# A nanobody against a YwqK family antitoxin

The surface this nanobody covers is a spread of strands and neighbouring loops, mixing hydrophobic and charged side chains, on a YwqK family antitoxin from Pseudonocardiaceae. All structures and binding effects described here are computed, not measured.

Target: MLRVQEDDLEWDDNNLPSYQGEPFTGESVETTNDGRLLSLTTYVDGLDEGPFRVWSGDGVLVVEGTSRRGRAVGVSREWYPSGAPKIEREYSEQGELLRYRSWDEDGTVTEDYVRPSGG

Starting nanobody: EVQLVESGGGLVQPGGSLRLSCAASGYTYFIKYMGWYRQAPGKGREFVAAISKGGGTEYADSVKGRFTISRDNSKNTVYLQMNSLRAEDTAVYYCAASFGGSGILQYWGQGTQVTVSS

A model of the two together, with the target as the first chain:
């Protein structure tokens, strides 16, 4: 899979990433000066498609999720640097936010939103 | 953690101008889009403007030609220059940031009030 630096992407007339004149397919990354990953985003034809991840400068995974056709799907998670859960988001296959939960670092729930059901 | 703090709201006469600011802090390097939404009393939240990390901009039709979104050199602060303000621009303006297009992992500020009144 092609991997490029985020800064090498161009943005087309629809504000979507392109690379070498084509809608981008592959992974874009941001790195520290010494080459450690800070972010990874996966694209197909200029749309978010597949995994995304964010790390702290210390190399700890702090965000992870999945996209499909430019929308987040399934469960995405965010962690404190300690590894404790911080935020959890659940999305429908259509990218609609179904649930949002957050915790403080001690594990106490600070927010728990559930999308009101239409039926 | 990503946190967004808006400023620059206030009371202004019709035809006047305001400049809103939104400062992002935390793991800002993963933010791909920043922008502004607004909500008038009794209405839903509506899109106003967005700017991508690459500098591409989008505007709602109702604000084109009057509002300009921009980012500072650090890409951690975005601005909304609002000119030729009208009574219908009265709303709470919310900064938004997202990891990707279509609101992927969207983060929100607490909002700043803009009131356009004689």
């Amino acid at each position: 899979m092609l991997r490029v630096q985020e800064d090498d992407l161009e943005w087309d007339d629809n504000n979507l990433p392109s690379y070498q004149g084509e809608p981008f397919t592959g992974e874009s990354v941001e790195t520290t000066n010494d080459g450690r990953l800070l972010s990874l985003t996966t694209y197909v034809d200029g749309l978010d498609e597949g995994p995304f991840r964010v790390w702290s400068g210390d190399g700890v995974l702090v965000v992870e999720g999945t996209s499909r056709r430019g929308r987040a799907v399934g469960v995405s998670r965010e962690w404190y640097p300690s590894g404790a859960p911080k935020i959890e988001r659940e999305y429908s296959e259509q990218g609609e936010l179904l649930r949002y939960r957050s915790w403080d670092e001690d594990g106490t729930v600070t927010e728990d939103y559930v999308r009101p059901s239409g039926g | 953690e990503v946190q967004l703090v808006e400023s620059g709201g206030g009371l202004v006469q019709p035809g006047g101008s305001l400049r809103l600011s939104c400062a992002a802090s935390g793991y800002t390097y993963f933010i791909k889009y920043m922008g502004w939404y607004r909500q008038a009393p009794g209405k839903g939240r509506e899109f106003v403007a967005a700017i991508s990390k690459g500098g591409g901009t989008e505007y709602a039709d109702s604000v084109k030609g009057r509002f300009t979104i921009s980012r500072d050199n650090s890409k951690n602060t975005v601005y909304l220059q609002m000119n030729s303000l009208r009574a219908e621009d009265t709303a709470v303006y919310y900064c938004a940031a997202s990891f990707g297009g279509s609101g992927i992992l969207q983060y929100w500020g607490q909002g700043t009030q803009v009131t356009v009144s004689s």

Numbering runs sequentially along each chain, not by an antibody scheme. Each design makes substitutions in the nanobody and is compared with the best design so far, initially the starting sequence.

## CDR1, CDR2 and the target's strands

What does Y29A+Y33W do?

Prediction: It comes out far behind, with no reliable pose. In CDR1, Tyr29 lies against the target's Leu38 and Val54 and hydrogen-bonds to its Trp55 backbone, while Tyr33 bonds to its Asn15 backbone. Both hydroxyls disappear, so either substitution could be responsible.

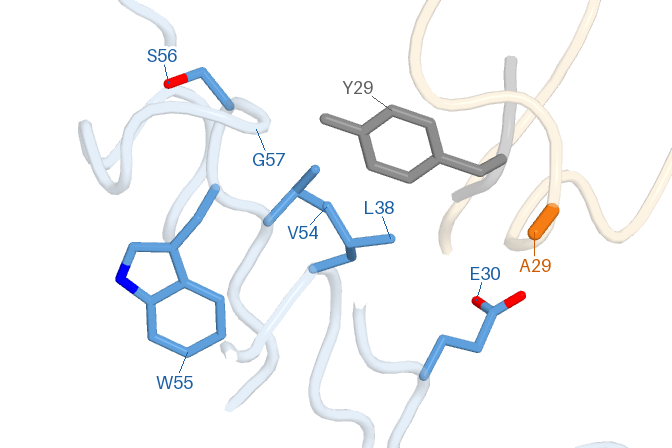
Y29A near target Leu38, Val54 and Trp55, with the old side chain gray, the new one orange and target residues blue. Only one of the repeated predictions is pictured each time, with dashes for its possible hydrogen bonds; a bond that most other predictions lack is treated as absent in the text.

How does G54Y+G100Q fare?

Prediction: The effect is negative. Where the glycines only graze the target, Tyr54 in CDR2 meets its Trp11 and hydrogen-bonds to its Glu6, and Gln100 in CDR3 rests on its Asp48. Binder Tyr27 loses target Ser56, however, so the added bulk may shift the fit.

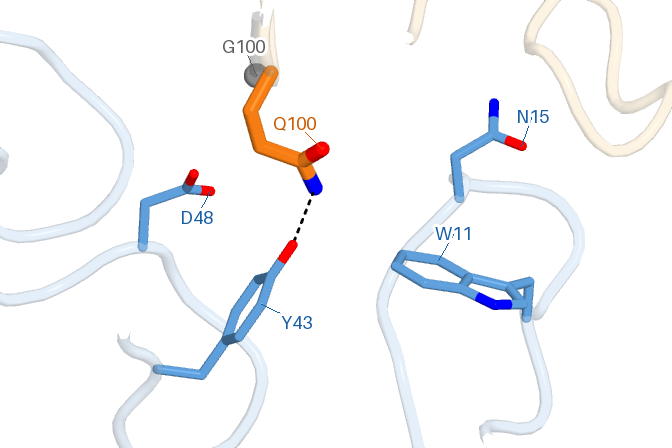
G100Q with target Trp11, Asn15, Tyr43 and Asp48.

What follows from Y29N+G56Q?

Prediction: The design falls far behind and lacks a dependable pose. Asparagine can hydrogen-bond but probably cannot replace Tyr29's ring against target Leu38 and Val54. Enlarging binder Gly56, beside target Asn15, may also contribute.

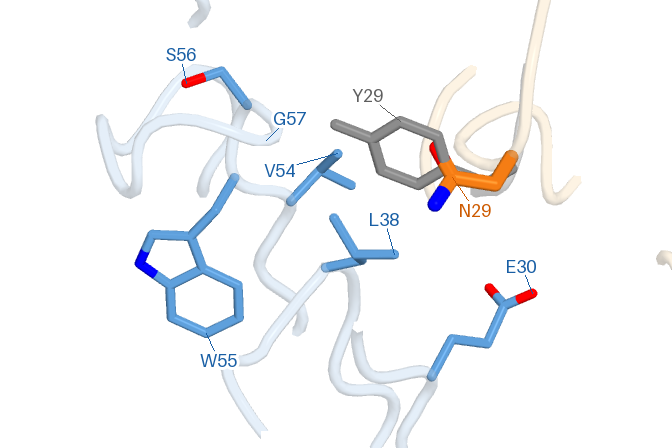
Y29N with target Leu38, Val54 and Trp55.

What is the effect of F30I+L105I?

Prediction: Strongly negative, leaving the placement uncertain. Binder Phe30 sits on target Val54, and Leu105 on target Phe52 and Arg89. Isoleucine keeps both hydrophobic, but its branch near the backbone may suit one site poorly.

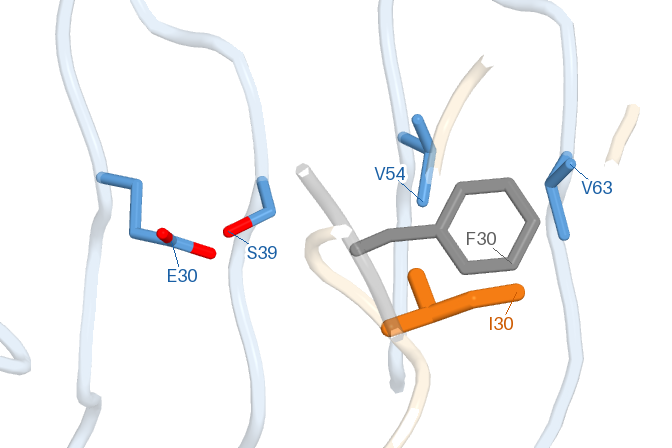
F30I with target Glu30, Ser39, Val54 and Val63.

Where does Y33D+G54D land?

Prediction: Far behind, without a credible pose. Aspartate is probably too short to keep Tyr33's bond to the target's Asn15 backbone, and the added negative charge may be repelled by a patch that includes target Glu6.

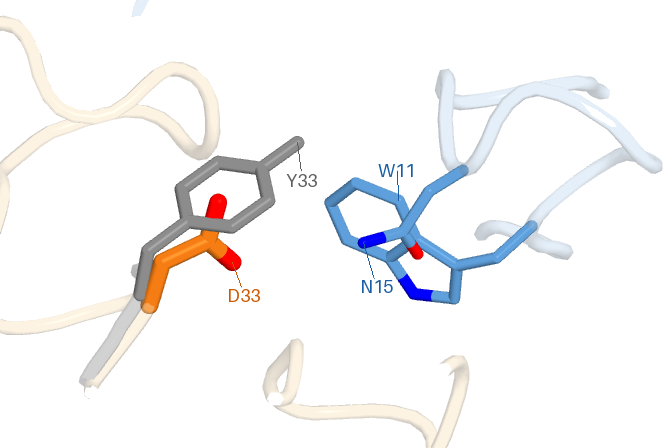
Y33D, laid onto the earlier design's pose, with target Trp11 and Asn15.

And Y33F+G54R?

Prediction: This pair comes out behind. Phe33 touches target Asn15 but lacks the hydroxyl that bonds to its backbone, while Arg54 leans on target Trp11 without gaining a salt bridge. The lost bond is one plausible cost, and replacing the glycine another.

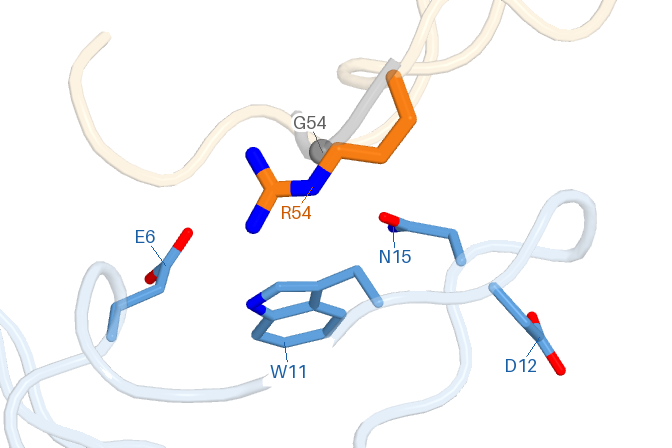
G54R with target Glu6, Trp11, Asp12 and Asn15.

## Around the target's Val62 and Arg89

What happens with Y27L+F30A?

Prediction: The effect is positive, making this the best design so far. Leu27 keeps target Val62 but gives up Ser56, and Ala30 still reaches target Val54. In CDR3, Gln106 gains a backbone hydrogen bond to target Arg89, while Leu105 slips off target Phe52 and Arg89. Smaller CDR1 side chains may let the nanobody settle differently, though neither substitution can be credited alone.

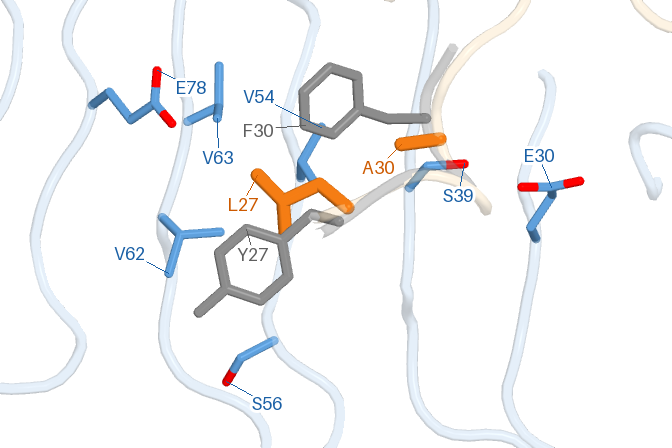
Y27L+F30A with target Val54, Ser56, Val62 and Val63.

On this background, how does L27Y+Q106R compare?

Prediction: It comes out about level and is not kept. Tyr27 spans target Val54, Ser56 and Val62, but Arg106 loses the backbone bond to target Arg89. Binder Lys53 gains target Glu6 and Trp11, and Leu105 regains target Phe52. Gains and losses may cancel.

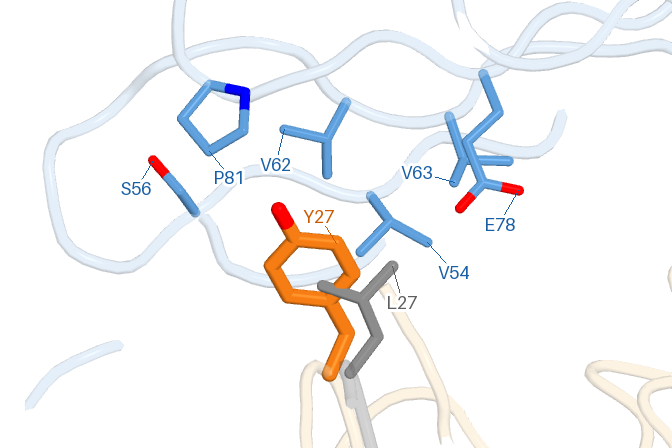
L27Y with target Val54, Ser56 and Val62.

What does K32L+L105F bring?

Prediction: A large negative effect and no trustworthy pose. Leucine cannot keep the salt bridge that binder Lys32 now makes with target Glu6, a likely cost. Phenylalanine also adds bulk where Leu105 only brushes target Tyr91.

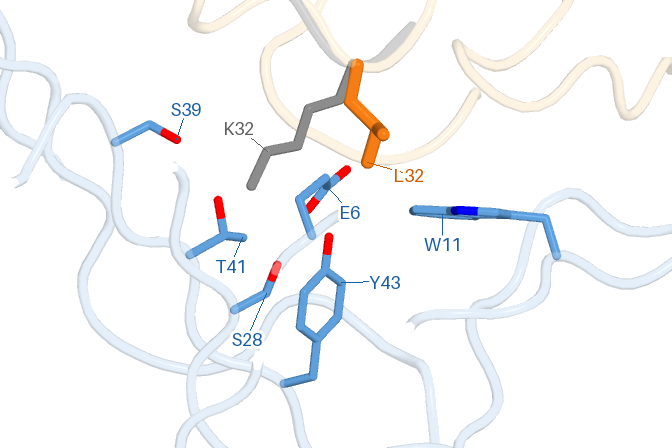
K32L, placed on the earlier design's pose, with target Glu6, Trp11 and Thr41.

How does L27A+G103S turn out?

Prediction: Far behind. Ser103 adds a hydrogen bond to the target's Gly70 backbone, but Ala27 loses target Val62. Binder Glu1 also loses its salt bridge to target Lys86, and Tyr29 its contact with target Leu38, suggesting that this whole edge loosens.

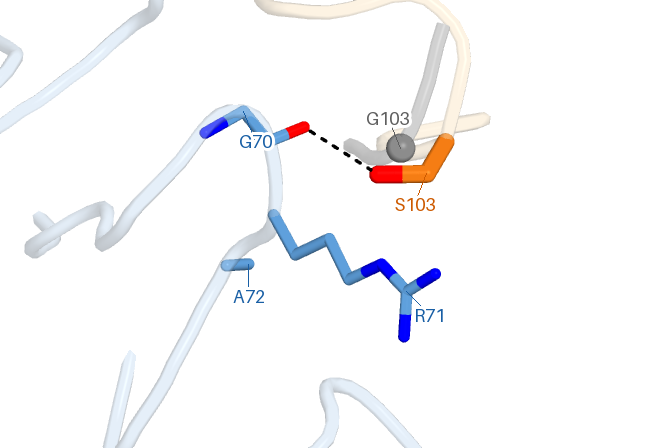
G103S with target Gly70, Arg71 and Ala72.

What about L27N+G54L?

Prediction: The effect is strongly negative, and the model finds no convincing pose. Polar asparagine is probably a poor partner for target Val62, and leucine may crowd the spot beside target Trp11.

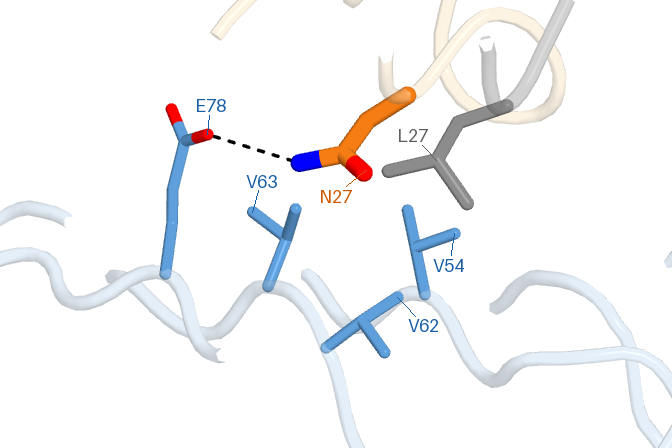
L27N with target Val54, Val62 and Val63.

Where does G54P+L105F stand?

Prediction: It trails by a wide margin. Pro54 meets target Trp11, but Phe105 finds no lasting contact. Binder Phe99 loses target Val54, and Ile104 loses target Asp48 and Phe52, so CDR3 appears dislodged, whether by the nearby ring or by a stiffer CDR2.

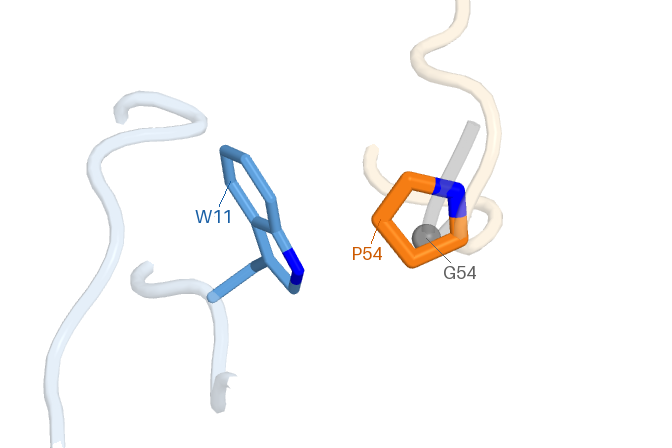
G54P with target Trp11.

## The Gly70 loop and the acidic patch

What does A50T+G103Y change?

Prediction: The effect is roughly neutral, and the pair is not kept. Thr50, like alanine, only skims target Asn15. Tyr103 skims target Gly70, where glycine also brushed Arg71 and Ala72, and binder Ile104 loses target Phe52. The extra bulk finds little to hold.

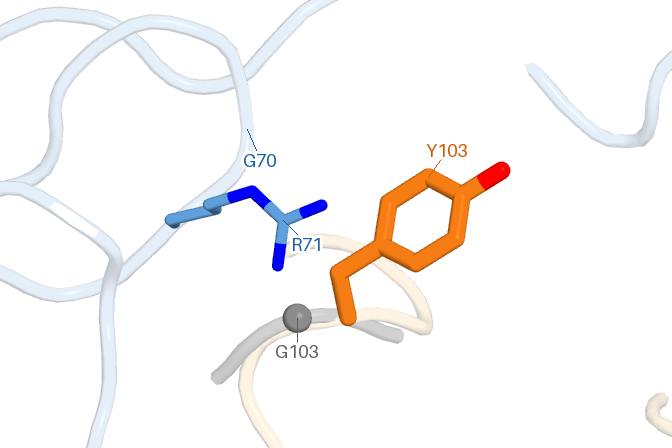
G103Y with target Gly70 and Arg71.

How does K53R+G103A do?

Prediction: It comes out far behind, with its pose unresolved. Binder Lys53 forms a salt bridge with target Glu30, and arginine keeps the charge but changes the geometry. Simple crowding by Ala103 seems unlikely, since tyrosine was tolerated there. The contacts leave the cause open.

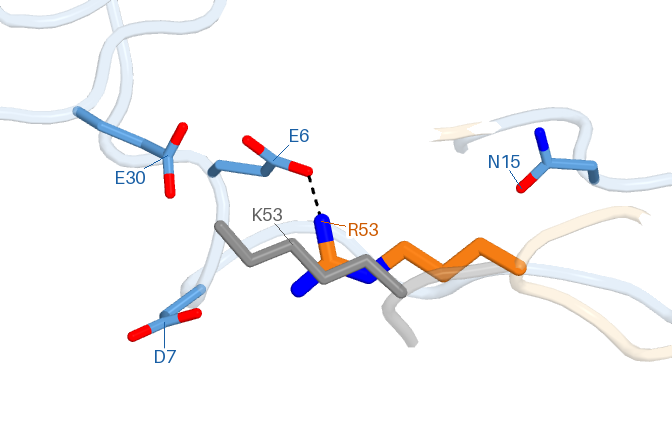
K53R with target Glu6, Asp7, Asn15 and Glu30.

What results from G101L+S102N?

Prediction: The pair comes out ahead and becomes the best design so far. Leu101 keeps the backbone hydrogen bond to target Asp48 and adds packing against target Leu16 and Gly70. Where serine had no stable partner, Asn102 bonds to the target's Gly70 backbone and lies against its Arg71. Binder Lys32 and Tyr33 also reach target Trp11, and Lys53 pairs with target Glu6. Filling unused space while keeping the backbone bond plausibly explains the joint gain.

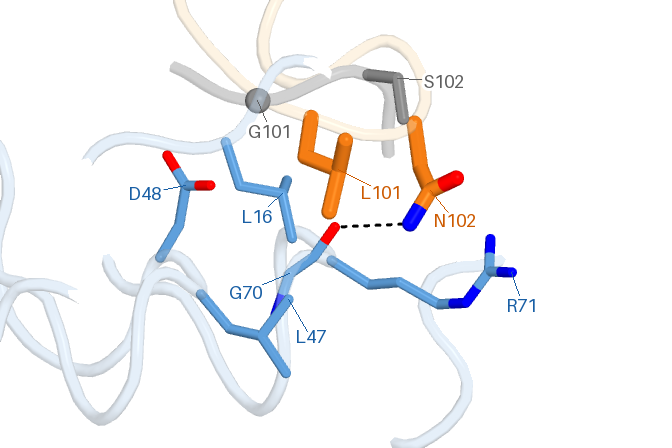
G101L+S102N with target Leu16, Asp48, Gly70 and Arg71.

What is the outcome of L27W+G54Y?

Prediction: A large negative effect. Trp27 keeps target Val62 but loses Val54, which leucine now reaches. Tyr54 again engages target Glu6 and Trp11, and binder Tyr33 gains packing on target Asn15. Yet binder Lys32 loses target Trp11 and Thr41, and Glu1 packs less well against target Lys86. The large rings may displace existing contacts.

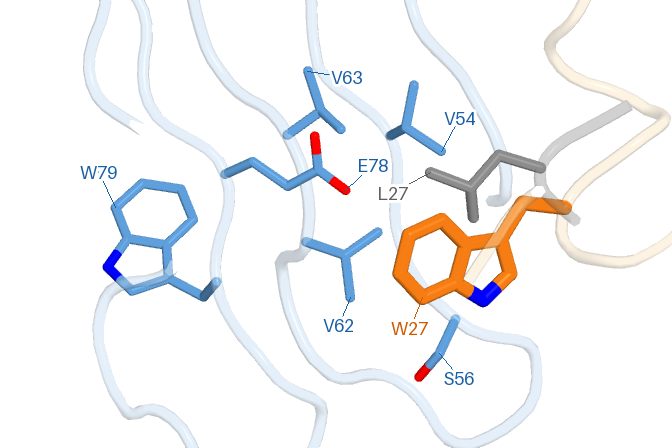
L27W with target Val54, Ser56 and Val62.

## What this target wants

The best design overall carries Y27L+F30A+G101L+S102N. It comes out far ahead of the start in the prediction, with a confidently modelled interface.

Final nanobody: EVQLVESGGGLVQPGGSLRLSCAASGLTYAIKYMGWYRQAPGKGREFVAAISKGGGTEYADSVKGRFTISRDNSKNTVYLQMNSLRAEDTAVYYCAASFGLNGILQYWGQGTQVTVSS

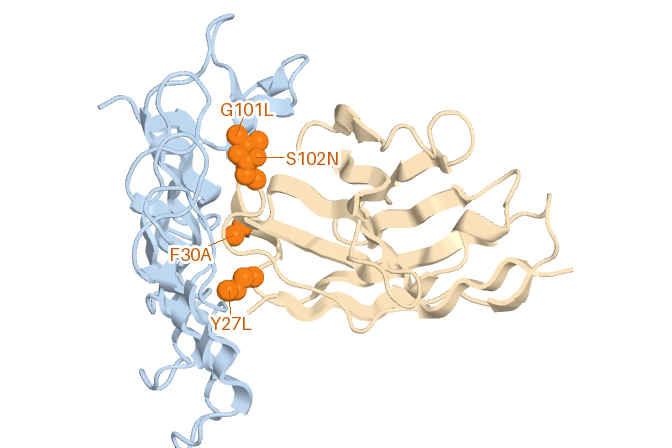
The whole final complex, with the target pale blue, the binder pale orange and side chains that differ from the start as orange spheres.

The predictions favor hydrophobic CDR1 side chains over the target's Leu38, Val54 and Val62: leucine or perhaps tyrosine at 27, tyrosine at 29 and a small alanine at 30. They favor binder Lys32 and Lys53 facing target Glu6 and Glu30, and Tyr33 bonding to the target's Asn15 backbone.

In CDR3, they favor hydrophobic Phe99, Leu101, Ile104 and Leu105 across the target's Val54, Leu16 and Phe52, with polar Asn102 at its Gly70 backbone. Binder Glu1, Ser52, Gln106 and Tyr107 add polar links to target Lys86, Asn15, Arg89 and Glu78, respectively.

The predictions disfavor designs that replace binder Gly54, Tyr29, Tyr33 or either interface lysine, put alanine, asparagine or tryptophan at 27, or put isoleucine or phenylalanine at 105. Because substitutions always come in pairs, these are inferences about each position. New contacts appear most useful when they leave the existing network intact.